# Fitting a nanobody to the helix and strand of a BON domain

A small hydrophobic patch ringed by charges poses a double problem: a binder has to cover the greasy centre without stranding the polar groups around it. This site, on a BON domain-containing protein from Betaproteobacteria, is such a surface. A helix displays isoleucine, alanine and methionine beside glutamate and lysine, and a nearby strand offers a tyrosine and exposed backbone.

Target sequence: MKKTSLILLCSVFLFTACSTTPGQEAKAPSDPKLTGVALAAAVKGSLDNDLALQKFNLKVKAKDADVTIEGAVDEGEQIALAGMIAEKVKGVRYVDNKIDAKN

Starting nanobody: QVQLVESGGGLVQAGGSLRLSCAASGFTVEEVNMYWYRQAPGKEREWVAAIFRGSSKTEYADSVKGRFTISRDNAKNTVYLQMNSLKPEDTAVYYCYVGVGGDYWGQGTQVTVSA

Structure prediction before any mutation:
């Protein structure tokens, strides 16, 4: 029974389909380089998906790759969290964090 | 190439003070948001302090507010964490972090606070 090569036949096509280089997945160019309004929407979505931040309905503006976050939160930790979330969105260069904490 | 190098950690008695430094290269510290985190043994890394780009504000975790101060020396391209009134629960590895252009962490500096 010399069918081991035929088992590899299926895995060869699966390997080419599944062999995404690990170095390409982290910053894959397949994701669009968002700017302006589209980037602001992506950042807004990330902020609204956060359980700690969603209730604050933070506002996001973008000019090219630079993002501004505005609004009010309860604590300084939430300001820092919002900045870090925005900074991790693909396409963001600088984040102006203009969120205020309530007294 | 972004590089962050922490220093200034050590062993100190409770009630003491330490100043941590984060020397940065490959970017200008004034132009980005900079953060201090810490990780105690067996715990997840937690946020400690932030200083925001420009001449901007600072923010602190409740557990350190009033005891720790983050500051920036733009001429030295360095961020500091002044830690006063240290407690044993402040024992951790302290990391500086910047998120612009990726996730960049320093190697960390150990702070140990003995009772």
């Amino acid at each position: 029974m010399k069918k081991t090569s035929l088992i590899l036949l299926c895995s060869v096509f699966l390997f080419t389909a599944c062999s995404t280089t690990p170095g390409q997945e982290a910053k894959a160019p397949s994701d669009p380089k968002l700017t302006g309004v589209a980037l602001a929407a992506a950042v807004k979505g990330s902020l609204d998906n956060d359980l700690a931040l969603q209730k604050f309905n933070l506002k996001v503006k973008a000019k090219d790759a630079d993002v501004t976050i505005e609004g009010a939160v309860d604590e300084g930790e939430q300001i820092a969290l919002a900045g870090m979330i925005a900074e991790k969105v693909k396409g963001v260069r600088y984040v102006d964090n203009k969120i205020d904490a309530k007294n | 190439q972004v590089q962050l190098v922490e220093s200034g950690g050590g062993l100190v008695q409770a009630g003491g003070s330490l100043r941590l430094s984060c020397a940065a290269s490959g970017f200008t510290v004034e132009e980005v948001n900079m953060y201090w985190y810490r990780q105690a043994p067996g715990k997840e890394r937690e946020w400690v302090a932030a200083i925001f780009r420009g001449s901007s504000k600072t923010e602190y975790a409740d557990s350190v507010k009033g005891r720790f101060t983050i500051s920036r020396d733009n001429a030295k391209n360095t961020v500091y964490l002044q830690m006063n009134s240290l407690k044993p629960e402040d024992t951790a590895v302290y990391y500086c972090y910047v998120g612009v252009g990726g996730d960049y962490w320093g190697q960390g500096t150990q702070v140990t606070v003995s009772a």

Nothing here is measured: every structure and every outcome is a prediction. Residues are numbered sequentially along each chain, without an antibody numbering scheme. Each trial mutates the working design, the best so far, and is compared with it. Mutations are dropped unless noted.

## Trial 1: Phe52 to Trp

Phe52, in the binder's CDR2, rests against the target's Ile79 and Asn97. With Trp there, the design ranks far worse. No reliable binding pose emerges, perhaps because the larger ring does not fit between helix and strand.

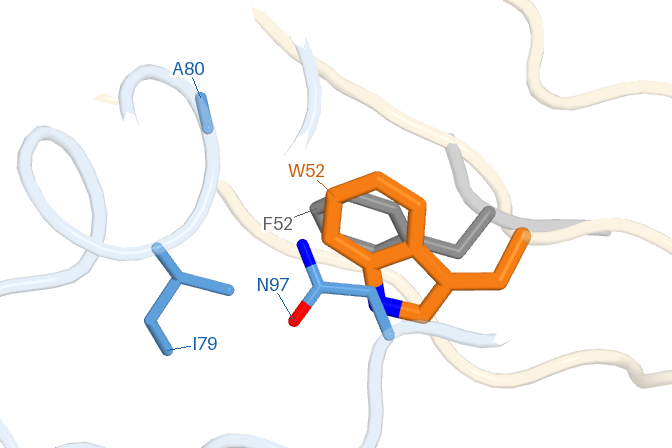
Phe52 to Trp beside target Ile79, Ala80 and Asn97, with the old side chain gray, the new one orange and the target's residues blue. These views use one predicted model apiece and draw its polar contacts as dashes; some don't hold up in repeat predictions, and the text doesn't count them.

## Trial 2: Phe52 to Pro, Tyr97 to Phe

Phe52 becomes Pro, while the binder's Tyr97, in CDR3 and just grazing target Lys88, becomes Phe. The pair is predicted to be strongly deleterious. The model cannot place the nanobody with confidence. Proline may distort CDR2, but the two effects cannot be separated.

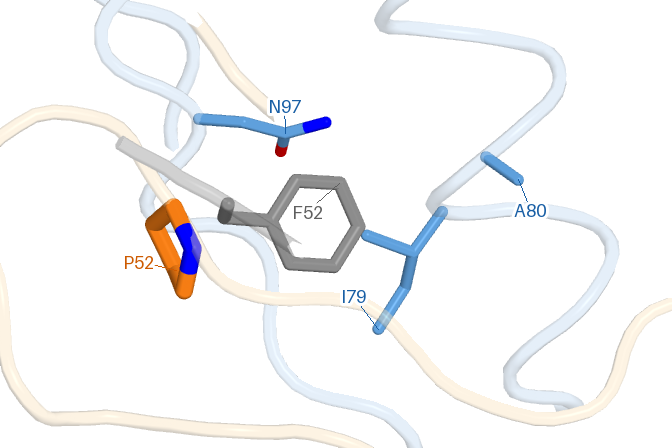
Phe52 to Pro, with target Ile79, Ala80 and Asn97.

## Trial 3: Tyr35 to Val, Phe52 to Tyr

The binder's Tyr35, in CDR1, lies on target Ala80, Met84 and Glu87 and hydrogen-bonds to that glutamate. It becomes Val, and Phe52 gains a hydroxyl. The modelled interface deteriorates sharply, leaving no dependable pose. Valine lacks tyrosine's reach and hydrogen bond, though Tyr52 may also contribute.

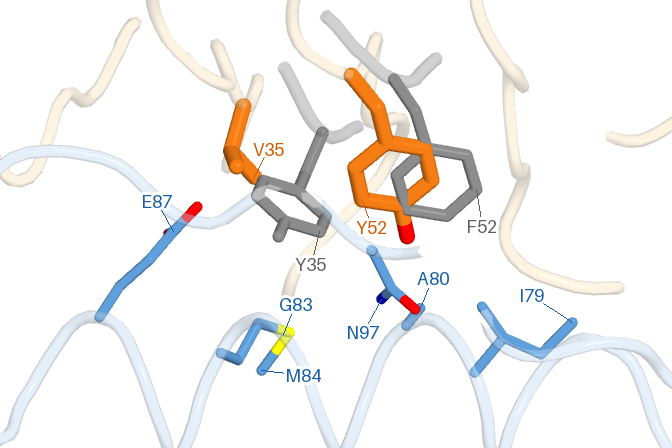
Tyr35 to Val and Phe52 to Tyr, with target Ile79, Ala80, Met84, Glu87 and Asn97.

## Trial 4: Val32 to Arg

Val32, in the binder's CDR1, leans on target Tyr94. The Arg variant is superior by the score and becomes the working design. Arg32 keeps that contact and adds a hydrogen bond to the backbone of target Arg93, while binder Glu31 gains one to Tyr94. A long side chain with a polar tip probably suits this spot because it can both pack and reach the backbone.

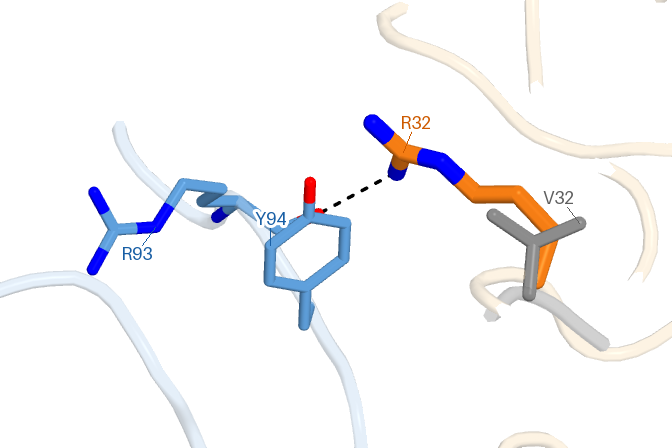
Val32 to Arg, with target Arg93 and Tyr94.

## Trial 5: Tyr35 to Phe, Gly99 to Ser

Tyr35, now against target Ala80 and Glu87 and still hydrogen-bonded to the latter, becomes Phe. The binder's Gly99, in CDR3 and hardly reaching Glu87, becomes Ser. This variant ranks much worse, and its pose is uncertain. Either mutation could be responsible.

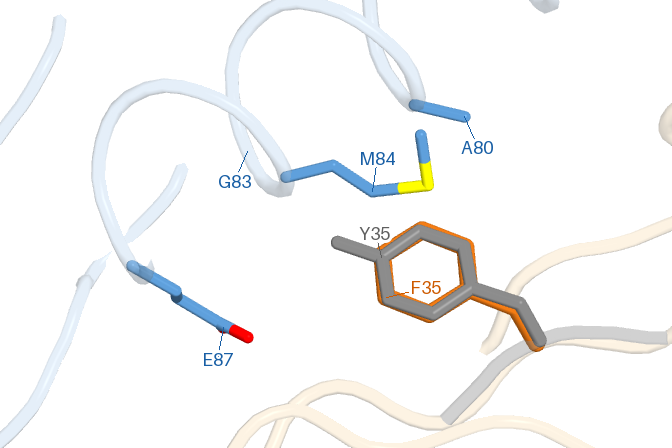
Tyr35 to Phe, with target Ala80, Gly83, Met84 and Glu87.

## Trial 6: Tyr35 to Phe

Made alone, this mutation keeps the ring that meets target Ala80 and removes the hydroxyl that bonds to Glu87. It is predicted to be strongly deleterious, with no trustworthy pose. The hydrogen bond therefore looks central, since a bare ring offers the carboxylate no comparable partner.

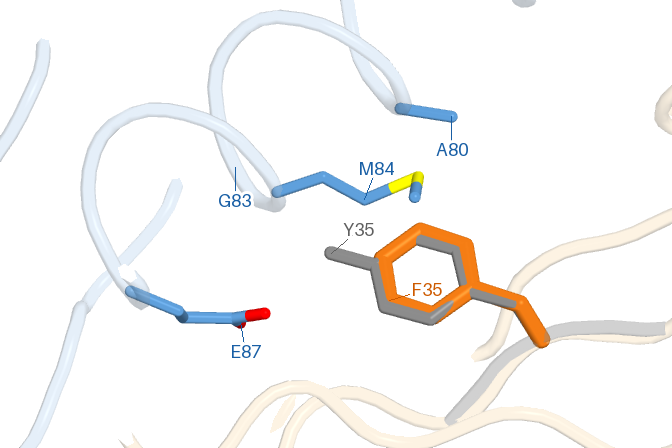
Tyr35 to Phe, laid onto the earlier design's pose, with target Ala80, Gly83, Met84 and Glu87.

## Trial 7: Glu31 to Arg, Phe52 to Leu

The binder's Glu31, in CDR1, touches and hydrogen-bonds to target Tyr94; Phe52 spans target Ile79 and Asn97. With Arg and Leu in their places, the modelled interface improves, and both join the working design. Arg31 meets Tyr94 without the hydrogen bond, and Leu52 touches only Asn97. These reduced contacts do not explain the gain, and neither mutation can take sole credit.

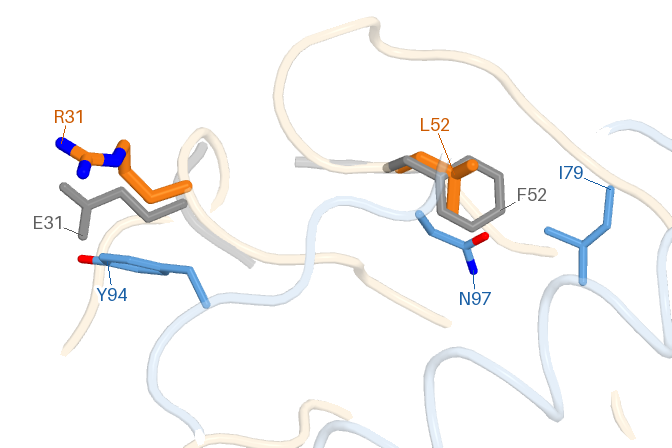
Phe52 to Leu and Glu31 to Arg, with target Ile79, Tyr94 and Asn97.

## Trial 8: Leu52 to Met

The binder's Leu52 sits against target Asn97. Met in its place is inferior by the score. It reaches the same residue, so the contacts give no reason, though its more flexible chain may cost more to hold still.

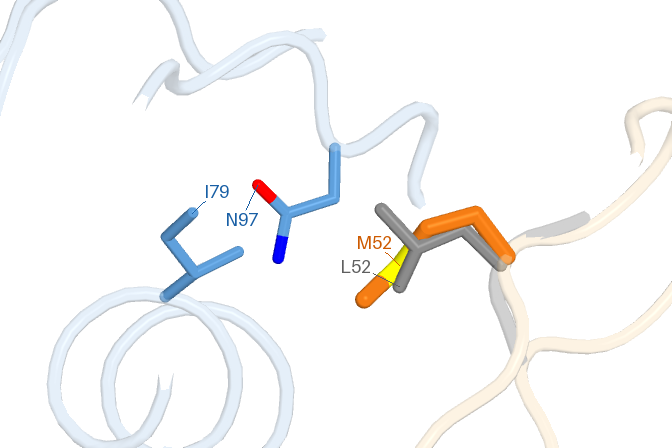
Leu52 to Met, with target Ile79 and Asn97.

## Trial 9: Gly99 to Leu

The binder's Gly99 has no side chain and only brushes target Glu87. The Leu variant ranks far worse. Yet Leu99 lies against target Met84, Glu87 and Lys88, so added contact is no guarantee. Its shape may fit poorly in the loop.

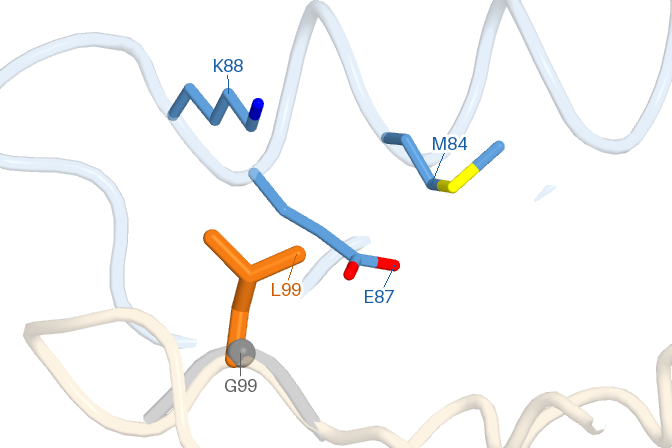
Gly99 to Leu, with the old binder laid onto the new pose, beside target Met84, Glu87 and Lys88.

## Trial 10: Asn33 to Tyr

Asn33, in the binder's CDR1, hydrogen-bonds to target Glu87 and the backbone of Val95. On changing it to Tyr, the modelled interface deteriorates severely. No convincing pose remains. A compact amide can bridge helix and strand, whereas a bulky ring probably cannot.

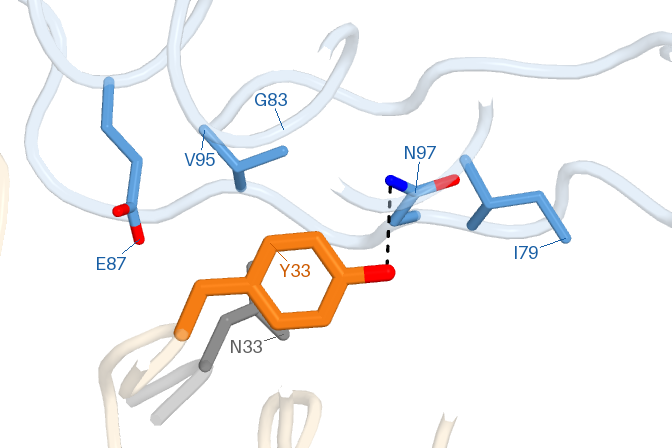
Asn33 to Tyr, with target Ile79, Gly83, Glu87, Val95 and Asn97.

## Trial 11: Lys57 to Gln, Gly99 to Arg

Lys57, in the binder's CDR2, hydrogen-bonds to the backbone of target Ile99 and forms a salt bridge with Asp100. It becomes Gln, while binder Gly99, at the fringe of target Glu87, becomes Arg. The result is far inferior by the score. Gln57 keeps the backbone bond but loses the salt bridge. Arg99 bonds to Glu87's backbone and presses against Glu87 and Lys88. The lost charge pair could be to blame, as could a positive charge beside Lys88.

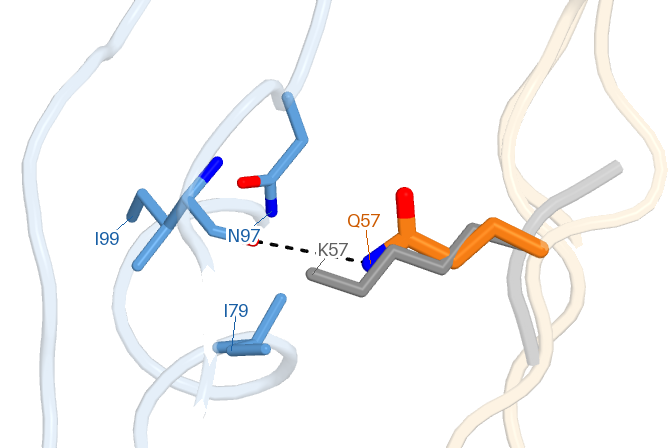
Lys57 to Gln, with the old binder laid onto the new pose, beside target Ile79, Asn97 and Ile99.

## Trial 12: Arg31 to Lys

The binder's Arg31 rests on target Tyr94. Swapping it for Lys is predicted to be roughly neutral, and Arg stays. Lys31 makes the same contact, suggesting that either long, positive side chain will serve.

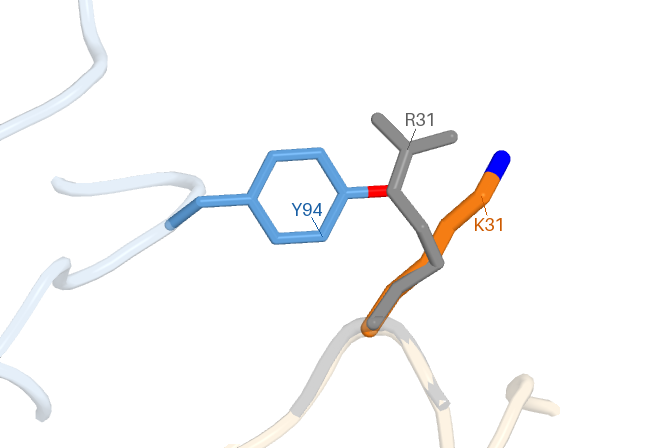
Arg31 to Lys, with target Tyr94.

## Trial 13: Leu52 to Phe, Tyr97 to Asp

Binder Leu52, against target Asn97, returns to Phe, and binder Tyr97, now on target Met84, becomes Asp. Together they rank far worse. Phe52 regains target Ile79, but Asp97 finds no lasting partner. Binder Val100 picks up target Glu87 and Arg93, and Lys57 loses its salt bridge. Trading a ring for a charge near Met84 plausibly unsettles the interface, though neither mutation is isolated.

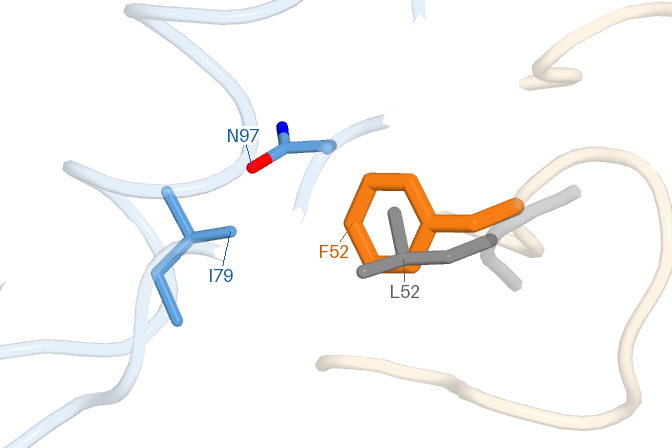
Leu52 to Phe, with target Ile79 and Asn97.

## Trial 14: Tyr35 to Asn, Tyr97 to Thr

Two binder tyrosines shrink: Tyr35, which meets target Ala80 and bonds to Glu87, and Tyr97, which covers Met84. The modelled interface deteriorates greatly, and no pose is assigned with confidence. Both replacements can hydrogen-bond, but they may be too short to reach the helix.

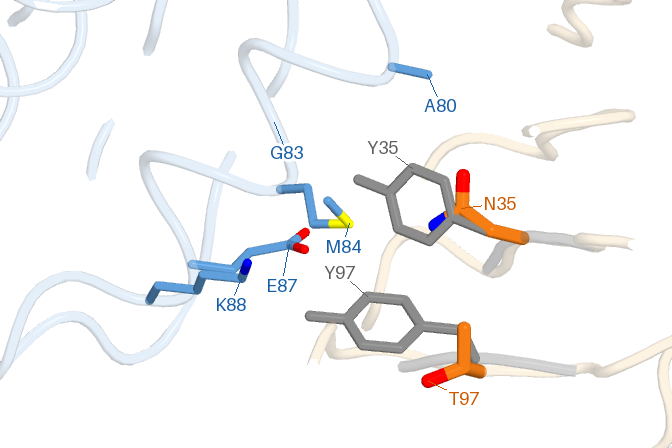
Tyr35 to Asn and Tyr97 to Thr, laid onto the earlier design's pose, with target Ala80, Met84, Glu87 and Lys88.

## Trial 15: Tyr35 to Asp, Gly99 to Leu

Binder Tyr35 and Gly99 both face target Glu87, one through a hydrogen bond and the other only faintly. Asp and Leu there are predicted to be highly deleterious. The pose is unresolved. Asp35 would probably repel Glu87, and Leu99 is already unfavorable alone.

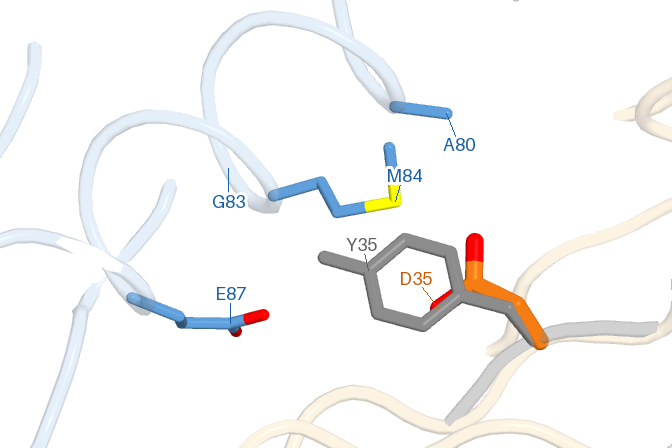
Tyr35 to Asp, laid onto the earlier design's pose, with target Ala80, Gly83, Met84 and Glu87.

## Trial 16: Arg32 to Val

The binder's Arg32 lies on target Tyr94 and bonds to the backbone of Arg93. Restoring Val is much inferior by the score. The Tyr94 contact survives but the hydrogen bond goes, supporting the idea that arginine's reach matters.

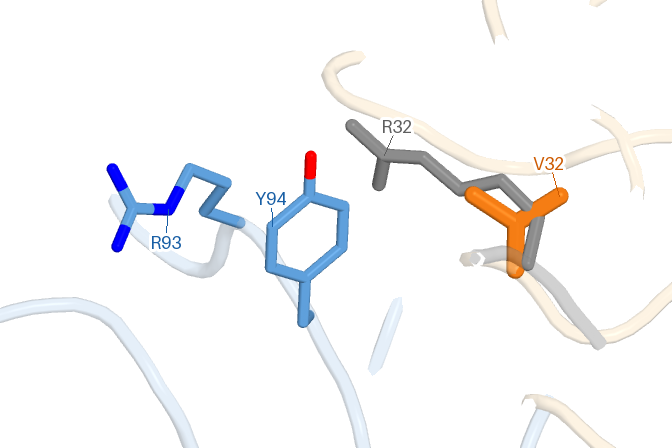
Arg32 to Val, with target Arg93 and Tyr94.

## Trial 17: Gly99 to Ile

Binder Gly99, still barely in range of target Glu87, becomes Ile. The variant ranks better and takes over as the working design. The new side chain covers target Met84, Glu87 and Lys88, and binder Asn33 now also packs against Glu87. Leu reached the same target residues and fared badly, so contacts alone do not explain the difference. Isoleucine branches closer to the backbone, which may suit this loop.

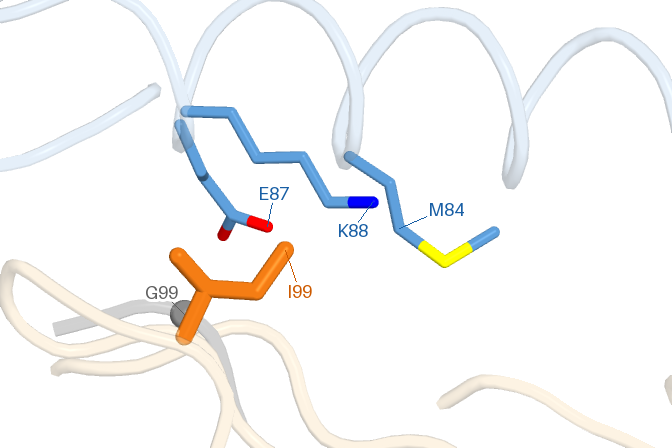
Gly99 to Ile, with target Met84, Glu87 and Lys88.

## Trial 18: Tyr35 to Gly

The binder's Tyr35 now lies over target Ala80 and Met84 and keeps its bond to Glu87. Gly is predicted to be severely deleterious. No credible pose is found, probably because packing and hydrogen bond vanish together.

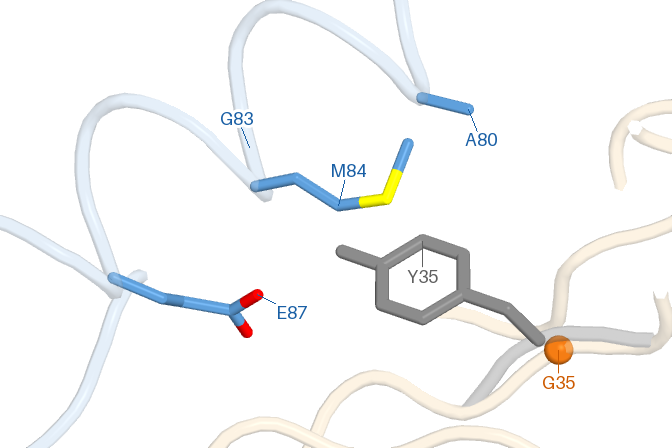
Tyr35 to Gly, laid onto the earlier design's pose, with target Ala80, Gly83, Met84 and Glu87.

## The final design

The best design comes from trial 17 and carries Glu31 to Arg, Val32 to Arg, Phe52 to Leu and Gly99 to Ile. It ranks far better than the start, and its interface is predicted with confidence.

Final sequence: QVQLVESGGGLVQAGGSLRLSCAASGFTVERRNMYWYRQAPGKEREWVAAILRGSSKTEYADSVKGRFTISRDNAKNTVYLQMNSLKPEDTAVYYCYVIVGGDYWGQGTQVTVSA

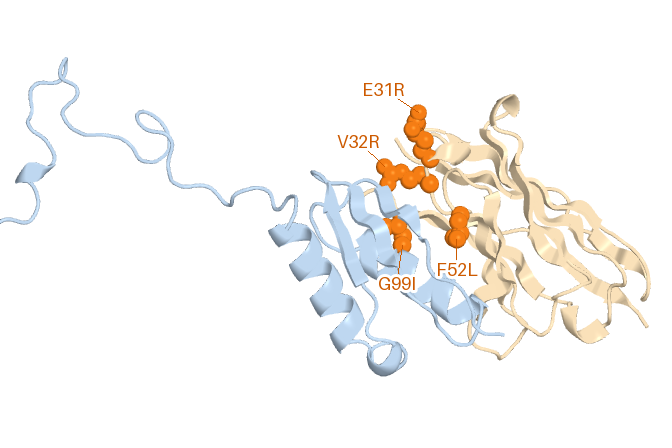
The whole final complex, with the target pale blue, the binder pale orange and side chains that differ from the start as orange spheres.

## What this target wants

The predictions favor a binder that satisfies target Glu87 with hydrogen bonds from Tyr35 and Asn33. Every variant lacking either loses its confident pose, even when only the tyrosine hydroxyl is removed.

Along the helix, they favor nonpolar cover. Binder Tyr97 and Ile99 lie on target Met84, as does framework Tyr37, while framework Trp47 covers Ala80. Neither framework residue is varied here. At binder position 99, shape seems decisive: Ile helps and Leu hurts.

Toward the strand, the models prefer Arg at binder position 32 to reach the backbone of target Arg93, and accept Arg or Lys at 31 against Tyr94. At 52, Leu outranks Met, and Trp is best avoided. Binder Arg53 and Lys57 pair with target Asp96 and Asp100, though neither salt bridge is tested alone.

Above all, the predictions argue against replacing Tyr35, putting a bulky ring at 33, or judging a side chain only by how much of the target it touches.